# Editing an antibody Fv against cereblon

The target was protein cereblon (ohgt) from Drosophila ananassae.

Target sequence: LSRVPGVDYLEHILFPGEVLPFMIDGSLFDDEMPGLDGLIFGVGFPLMQPPEDNPHKLYGVTCQVYEKGESGRQLVFYKSRALQRIVINCDDIQGPPQYIARNPTSKCFSKVKILPEYFLPEPLKCVDMGSMSRFRDIPSMRDKYRRYQLSSTPWPADACQEYAYEEIVERARKKLEIHKIDTMPRCPIQLSFWLVRNLHLTEKMMRLTFLTDSVNTRLQLIGSTLKEES

Starting Fv, numbered sequentially along each chain: VH: QVQLVQSGAEVKKPGSSVKVSCKASGYTFTSYWMHWVRQAPGQGLEWIGAINPEGGSTAYNQKFKGRATITADKSTSTAYMELSSLRSEDTAVYYCARGDTYLDYSGYFDYWGQGTLVTVSS VL: QIQLTQSPSSLSASVGDRVTITCSASQSISYMYWYQQKPGKAPKAWIYAASSLQSGVPSRFSGSGSGTDYTLTISSLQPEDFATYYCQQYNSYPWTFGGGTKVEIK

Every structure and outcome here was predicted, and none was measured.

## Step 1

VH Pro53→Phe, VL Tyr31→Trp and VL Tyr90→Val were together expected neither to help nor to hurt. The starting Fv had no reliable placement on cereblon, and these more hydrophobic residues in CDR-H2, L1 and L3 did not supply one. The start remained the working design.

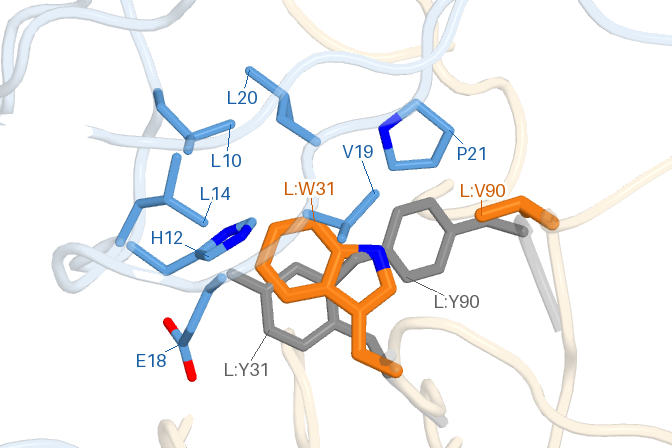
VL Tyr31→Trp and Tyr90→Val, with old side chains gray, new ones orange, and target residues including Leu10, Val19 and Pro21 blue. Each close-up shows one of several predicted models, with close polar atoms joined by dashes; the text follows the consensus of the predictions, so the two can differ.

## Step 2

With VH Tyr102→Phe and Ser106→Glu, predicted binding stayed just as poor. Removing a hydroxyl and adding an acid in CDR-H3 left the docking uncertain, so neither edit was kept.

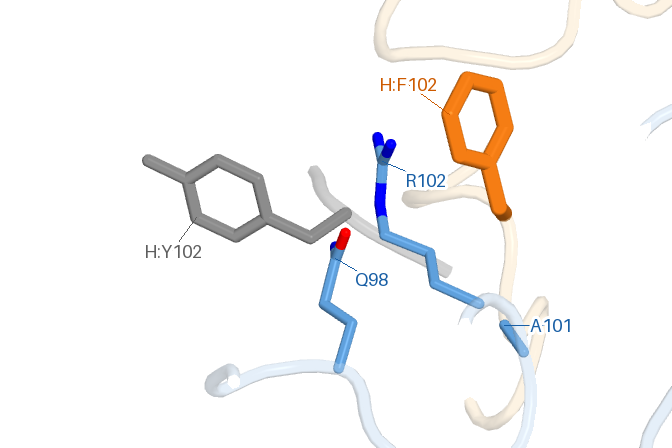
VH Tyr102→Phe near target Gln98, Ala101 and Arg102, with the old binder overlaid on the new pose.

## Step 3

VH Ser31→Tyr and Ser57→Asn, with VL Ser30→Leu and Tyr90→Trp, made no predicted difference. Larger side chains in CDR-H1, H2, L1 and L3 still gave no trustworthy interface and were dropped.

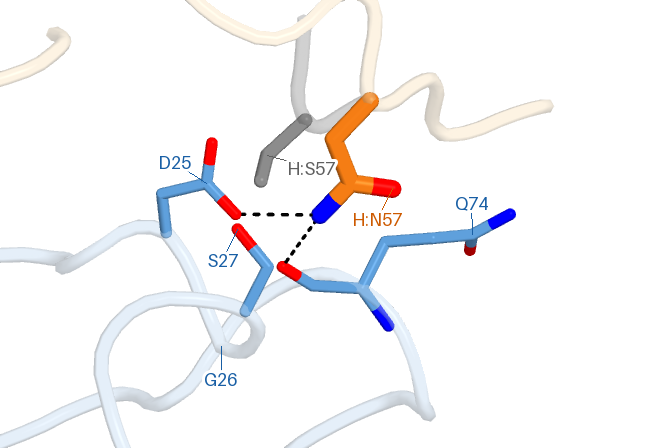
VH Ser57→Asn with target Asp25, Ser27 and Gln74.

## Step 4

VH Trp33→Tyr, Glu54→Lys, Asp100→Ser and Tyr102→Phe were predicted to improve binding greatly, and this became the working design.

A credible complex emerged. In CDR-H1, Tyr33 lay against target Met23 and Leu75 and hydrogen-bonded to the backbone of Asp25. VH Phe102 met target Ile24, Asp25 and Leu28, a partly nonpolar patch suited to a phenyl ring. VH Lys54 and Ser100 made no lasting contact. No edit could be credited alone, and Phe102 had not sufficed in step 2.

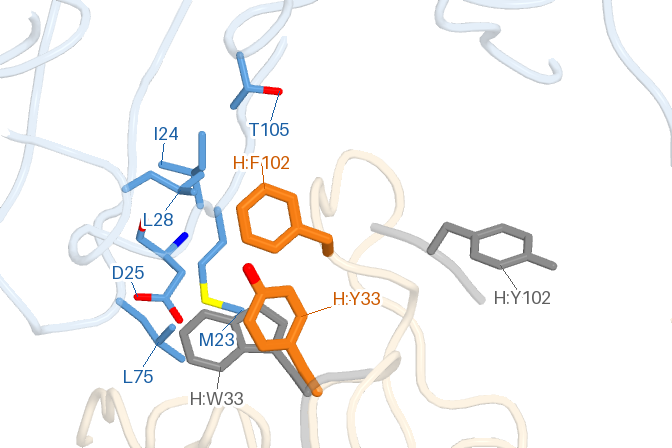
VH Tyr102→Phe and Trp33→Tyr near target Met23, Ile24, Leu28 and Leu75, with the old binder overlaid on the new pose.

## Step 5

After VH Lys54→Glu and Asp104→Lys, predicted affinity was about the same, and the working design stood.

VH Lys104 kept the aspartate's backbone hydrogen bond to target Met23, formed a salt bridge with Asp8 and reached Gln98, Tyr99 and Ile100. However, the pose shifted and VH Leu103 lost target Phe22 and Ile24, perhaps offsetting those gains. VH position 54 still had no stable partner.

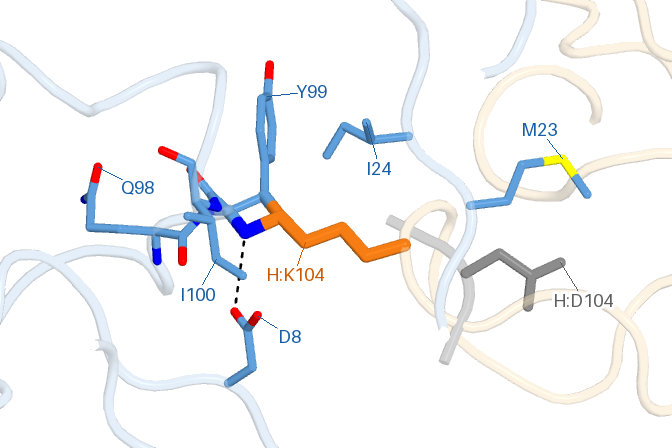
VH Asp104→Lys with target Asp8, Met23, Gln98 and Tyr99.

## Step 6

VH Tyr105→Ser with VL Ser51→Asp and Asn91→Asp was predicted to be roughly neutral and was not adopted.

VH Ser105 preserved the hydrogen bond to target Asp8 and the contact with Leu20, but gave up the ring's packing against Leu10, Phe22 and Phe41. VL Asp51 and Asp91 formed salt bridges with target Arg197 and Lys79, respectively, which may have compensated.

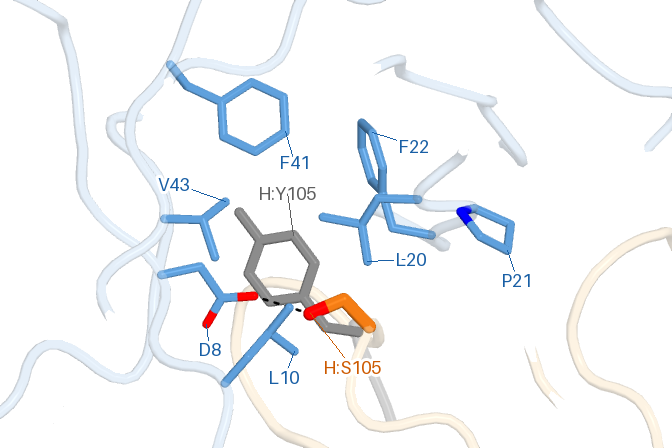
VH Tyr105→Ser with target Asp8, Leu10, Leu20, Phe22 and Phe41.

## Step 7

VH Ser57→Trp and VL Tyr48→Asn were predicted to destabilize the complex severely and were discarded.

In CDR-H2, Ser57 had hydrogen-bonded to target Asp25 and the Arg73 backbone, while the VL framework residue Tyr48 had rested against target Glu11. The variant no longer docked reliably. Crowding of the serine's polar site or loss of the tyrosine ring could have been responsible.

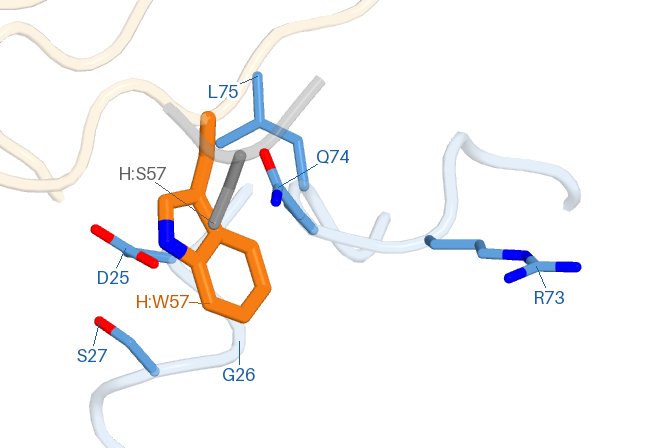
VH Ser57→Trp with target Asp25, Arg73, Gln74 and Leu75.

## Step 8

VH Tyr33→Trp and Ser106→Gln, with VL Ser51→Asp, were expected to hurt badly, so the working design was unchanged.

No dependable pose remained. Neither serine had held a steady contact, whereas VH Tyr33 had engaged target Met23, Leu75 and the Asp25 backbone. Its replacement was therefore a plausible cause in this background, though not an isolated one.

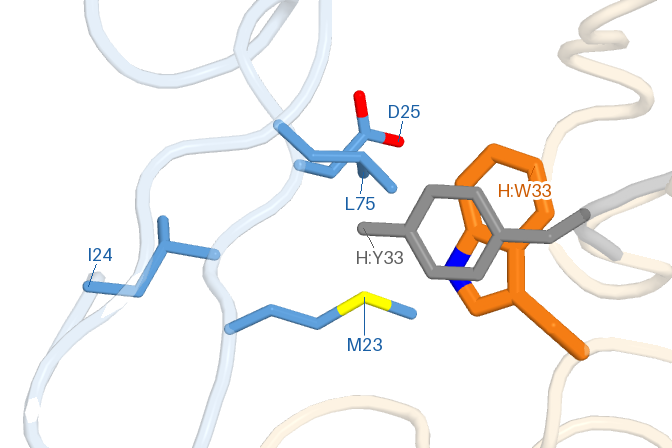
VH Tyr33→Trp with target Met23, Ile24, Asp25 and Leu75.

## Step 9

VH Ser106→Gln alone left predicted affinity essentially level and was set aside.

The longer side chain reached target Phe22 and Met23 and hydrogen-bonded to the Met23 backbone. VH Asp104 lost its own bond to that backbone, suggesting an even trade. Gln106 by itself thus did not account for step 8.

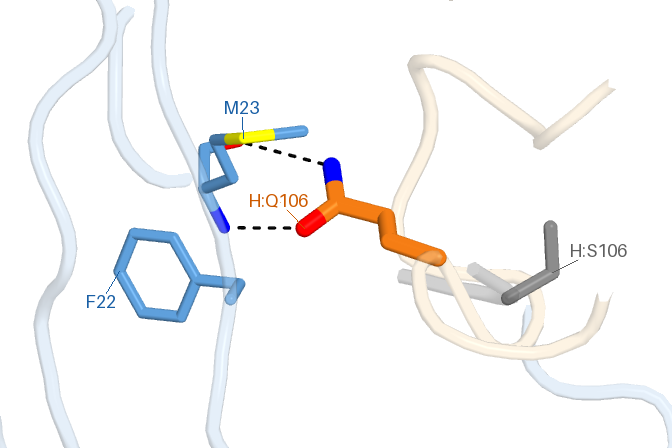
VH Ser106→Gln with target Phe22 and Met23.

## Step 10

VH Ser100→Asp, Tyr105→Ser and Ser106→Gln, plus VL Ser51→Asp, were predicted to stabilize the complex. All entered the working design.

The pose shifted, bringing VH Phe102 against target Tyr9, Leu10 and Glu11, while VH Gln106 bonded to the target's Met23 backbone. VH Tyr33 lost its bond to target Asp25, and VH Ser105 and VL Asp51 only grazed the surface. Removing the bulky Tyr105 may have let CDR-H3 resettle, although that edit had brought no net gain in step 6. The combination apparently outweighed any repulsion between VH Asp100 and nearby target Glu11.

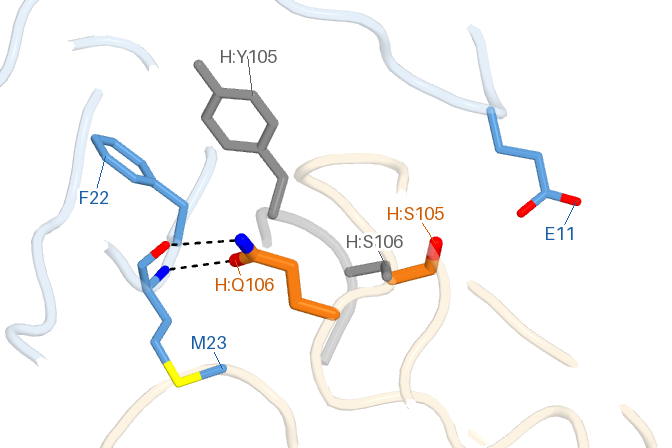
VH Tyr105→Ser and Ser106→Gln near target Glu11, Phe22 and Met23, with the old binder overlaid on the new pose.

## Step 11

With VH Tyr33→Asn, VH Phe102→Ile and VL Tyr31→Val, predicted affinity was far lower, and the edits were rejected.

VH Tyr33 had covered target Met23, VH Phe102 the target's Tyr9–Glu11 stretch and Pro46, and VL Tyr31 target Pro21. Docking became uncertain, probably because smaller side chains could not replace these broad aromatic faces. Their separate contributions were unresolved.

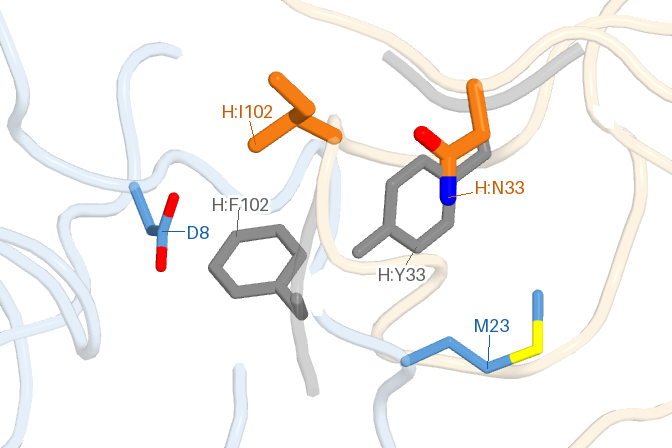
VH Phe102→Ile and Tyr33→Asn near target Asp8 and Met23, with the old binder overlaid on the new pose.

## Step 12

VH Tyr33→Trp and Lys54→Glu, with VL Leu53→Arg and Asn91→Asp, were expected to help slightly and were carried forward.

Where VH Tyr33 had touched only target Met23, the larger indole also reached Ile24, Leu75 and Pro104. Unlike in step 8, the tyrosine had no hydrogen bond to lose, which may explain why tryptophan now fitted. VL Asp91 only brushed target Phe77 and Lys79, and VH Glu54 and VL Arg53 made no persistent contact. The small gain could not be assigned to one edit.

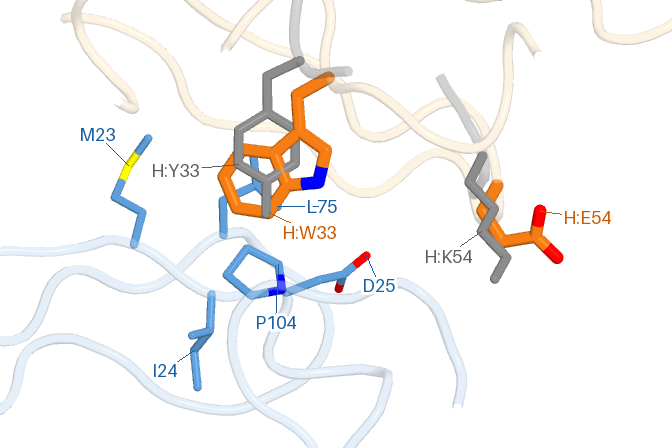
VH Tyr33→Trp and Lys54→Glu with target Met23, Ile24, Leu75 and Pro104.

## Step 13

VH Ser57→Thr and Asp104→Trp were predicted to impair binding sharply and were not kept.

VH Ser57 had hydrogen-bonded to target Asp25, Ser27 and the Arg73 backbone, and VH Asp104 to the backbone of target Glu11 and His12. Threonine retained a hydroxyl but added a branch, while tryptophan replaced a compact acceptor with a bulky ring. Either could have cost the Fv its defined pose.

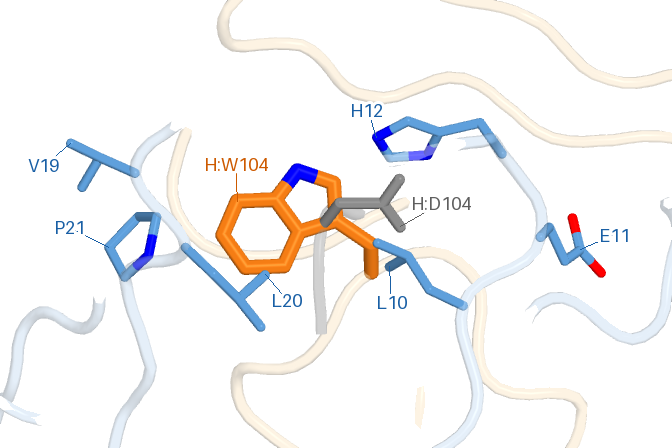
VH Asp104→Trp with target Leu10, Glu11 and His12.

## Step 14

VH Leu103→Met alone gave much lower predicted affinity, so the working design retained leucine.

That leucine had nestled among target Asp8, Leu20, Phe22 and Pro104, with a main-chain hydrogen bond to Tyr9. Methionine yielded no convincing complex. Since both are hydrophobic, leucine's branched, less flexible shape probably mattered.

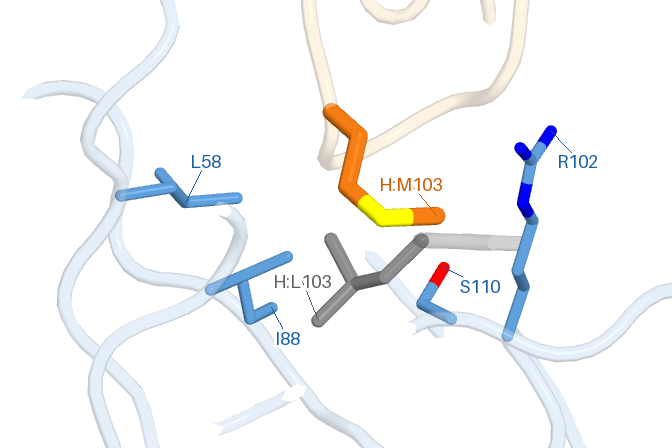
VH Leu103→Met near target Leu58, Ile88, Arg102 and Ser110, with the old binder overlaid on the new pose.

## The resulting design

The best design came from step 12. Its predicted binding was far better than the start's, with moderate confidence in the interface. Its net edits were VH Tyr102→Phe, Tyr105→Ser and Ser106→Gln, and VL Ser51→Asp, Leu53→Arg and Asn91→Asp.

Final Fv: VH: QVQLVQSGAEVKKPGSSVKVSCKASGYTFTSYWMHWVRQAPGQGLEWIGAINPEGGSTAYNQKFKGRATITADKSTSTAYMELSSLRSEDTAVYYCARGDTFLDSQGYFDYWGQGTLVTVSS VL: QIQLTQSPSSLSASVGDRVTITCSASQSISYMYWYQQKPGKAPKAWIYAADSRQSGVPSRFSGSGSGTDYTLTISSLQPEDFATYYCQQYDSYPWTFGGGTKVEIK

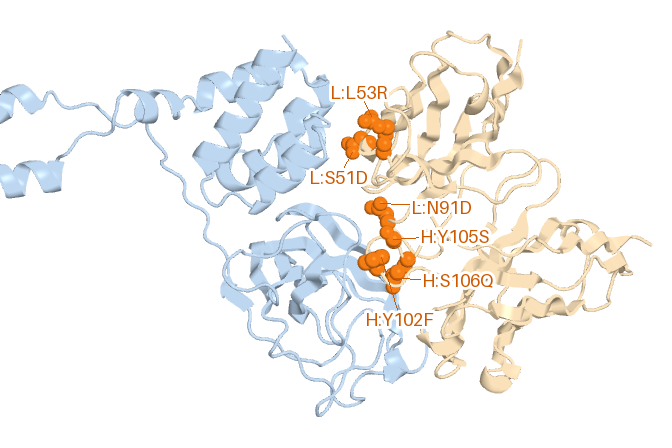
The final complex, with the target pale blue, the binder pale orange and side chains differing from the start as orange spheres.

## What the predictions favored

The predictions favored a CDR-H3 that combined shaped hydrophobic residues with backbone hydrogen bonds. VH Phe102 lay along target Tyr9–Glu11, and VH Leu103 against target Leu20 and Phe22. Polar VH Asp104, Ser105 and Gln106 supplied bonds around target Glu11, His12 and Met23.

Around that loop, the preferred design put aromatics over the target's nonpolar strand residues: VH Trp33 on Met23 and Leu75, VL Tyr31 and Tyr90 on Pro21, VL Tyr93 on Phe77, and VL Trp95 on Met23. A small polar serine at VH 57 suited target Asp25 and Ser27.

The predictions argued against methionine at VH 103 and, from combined edits only, against added bulk at VH 57, tryptophan at VH 104 and stripping the rings from VH 33, VH 102, VL 31 or VL 48. New salt bridges brought no net gain when packing was lost alongside them, and the choice between tyrosine and tryptophan at VH 33 appeared to depend on the surrounding pose.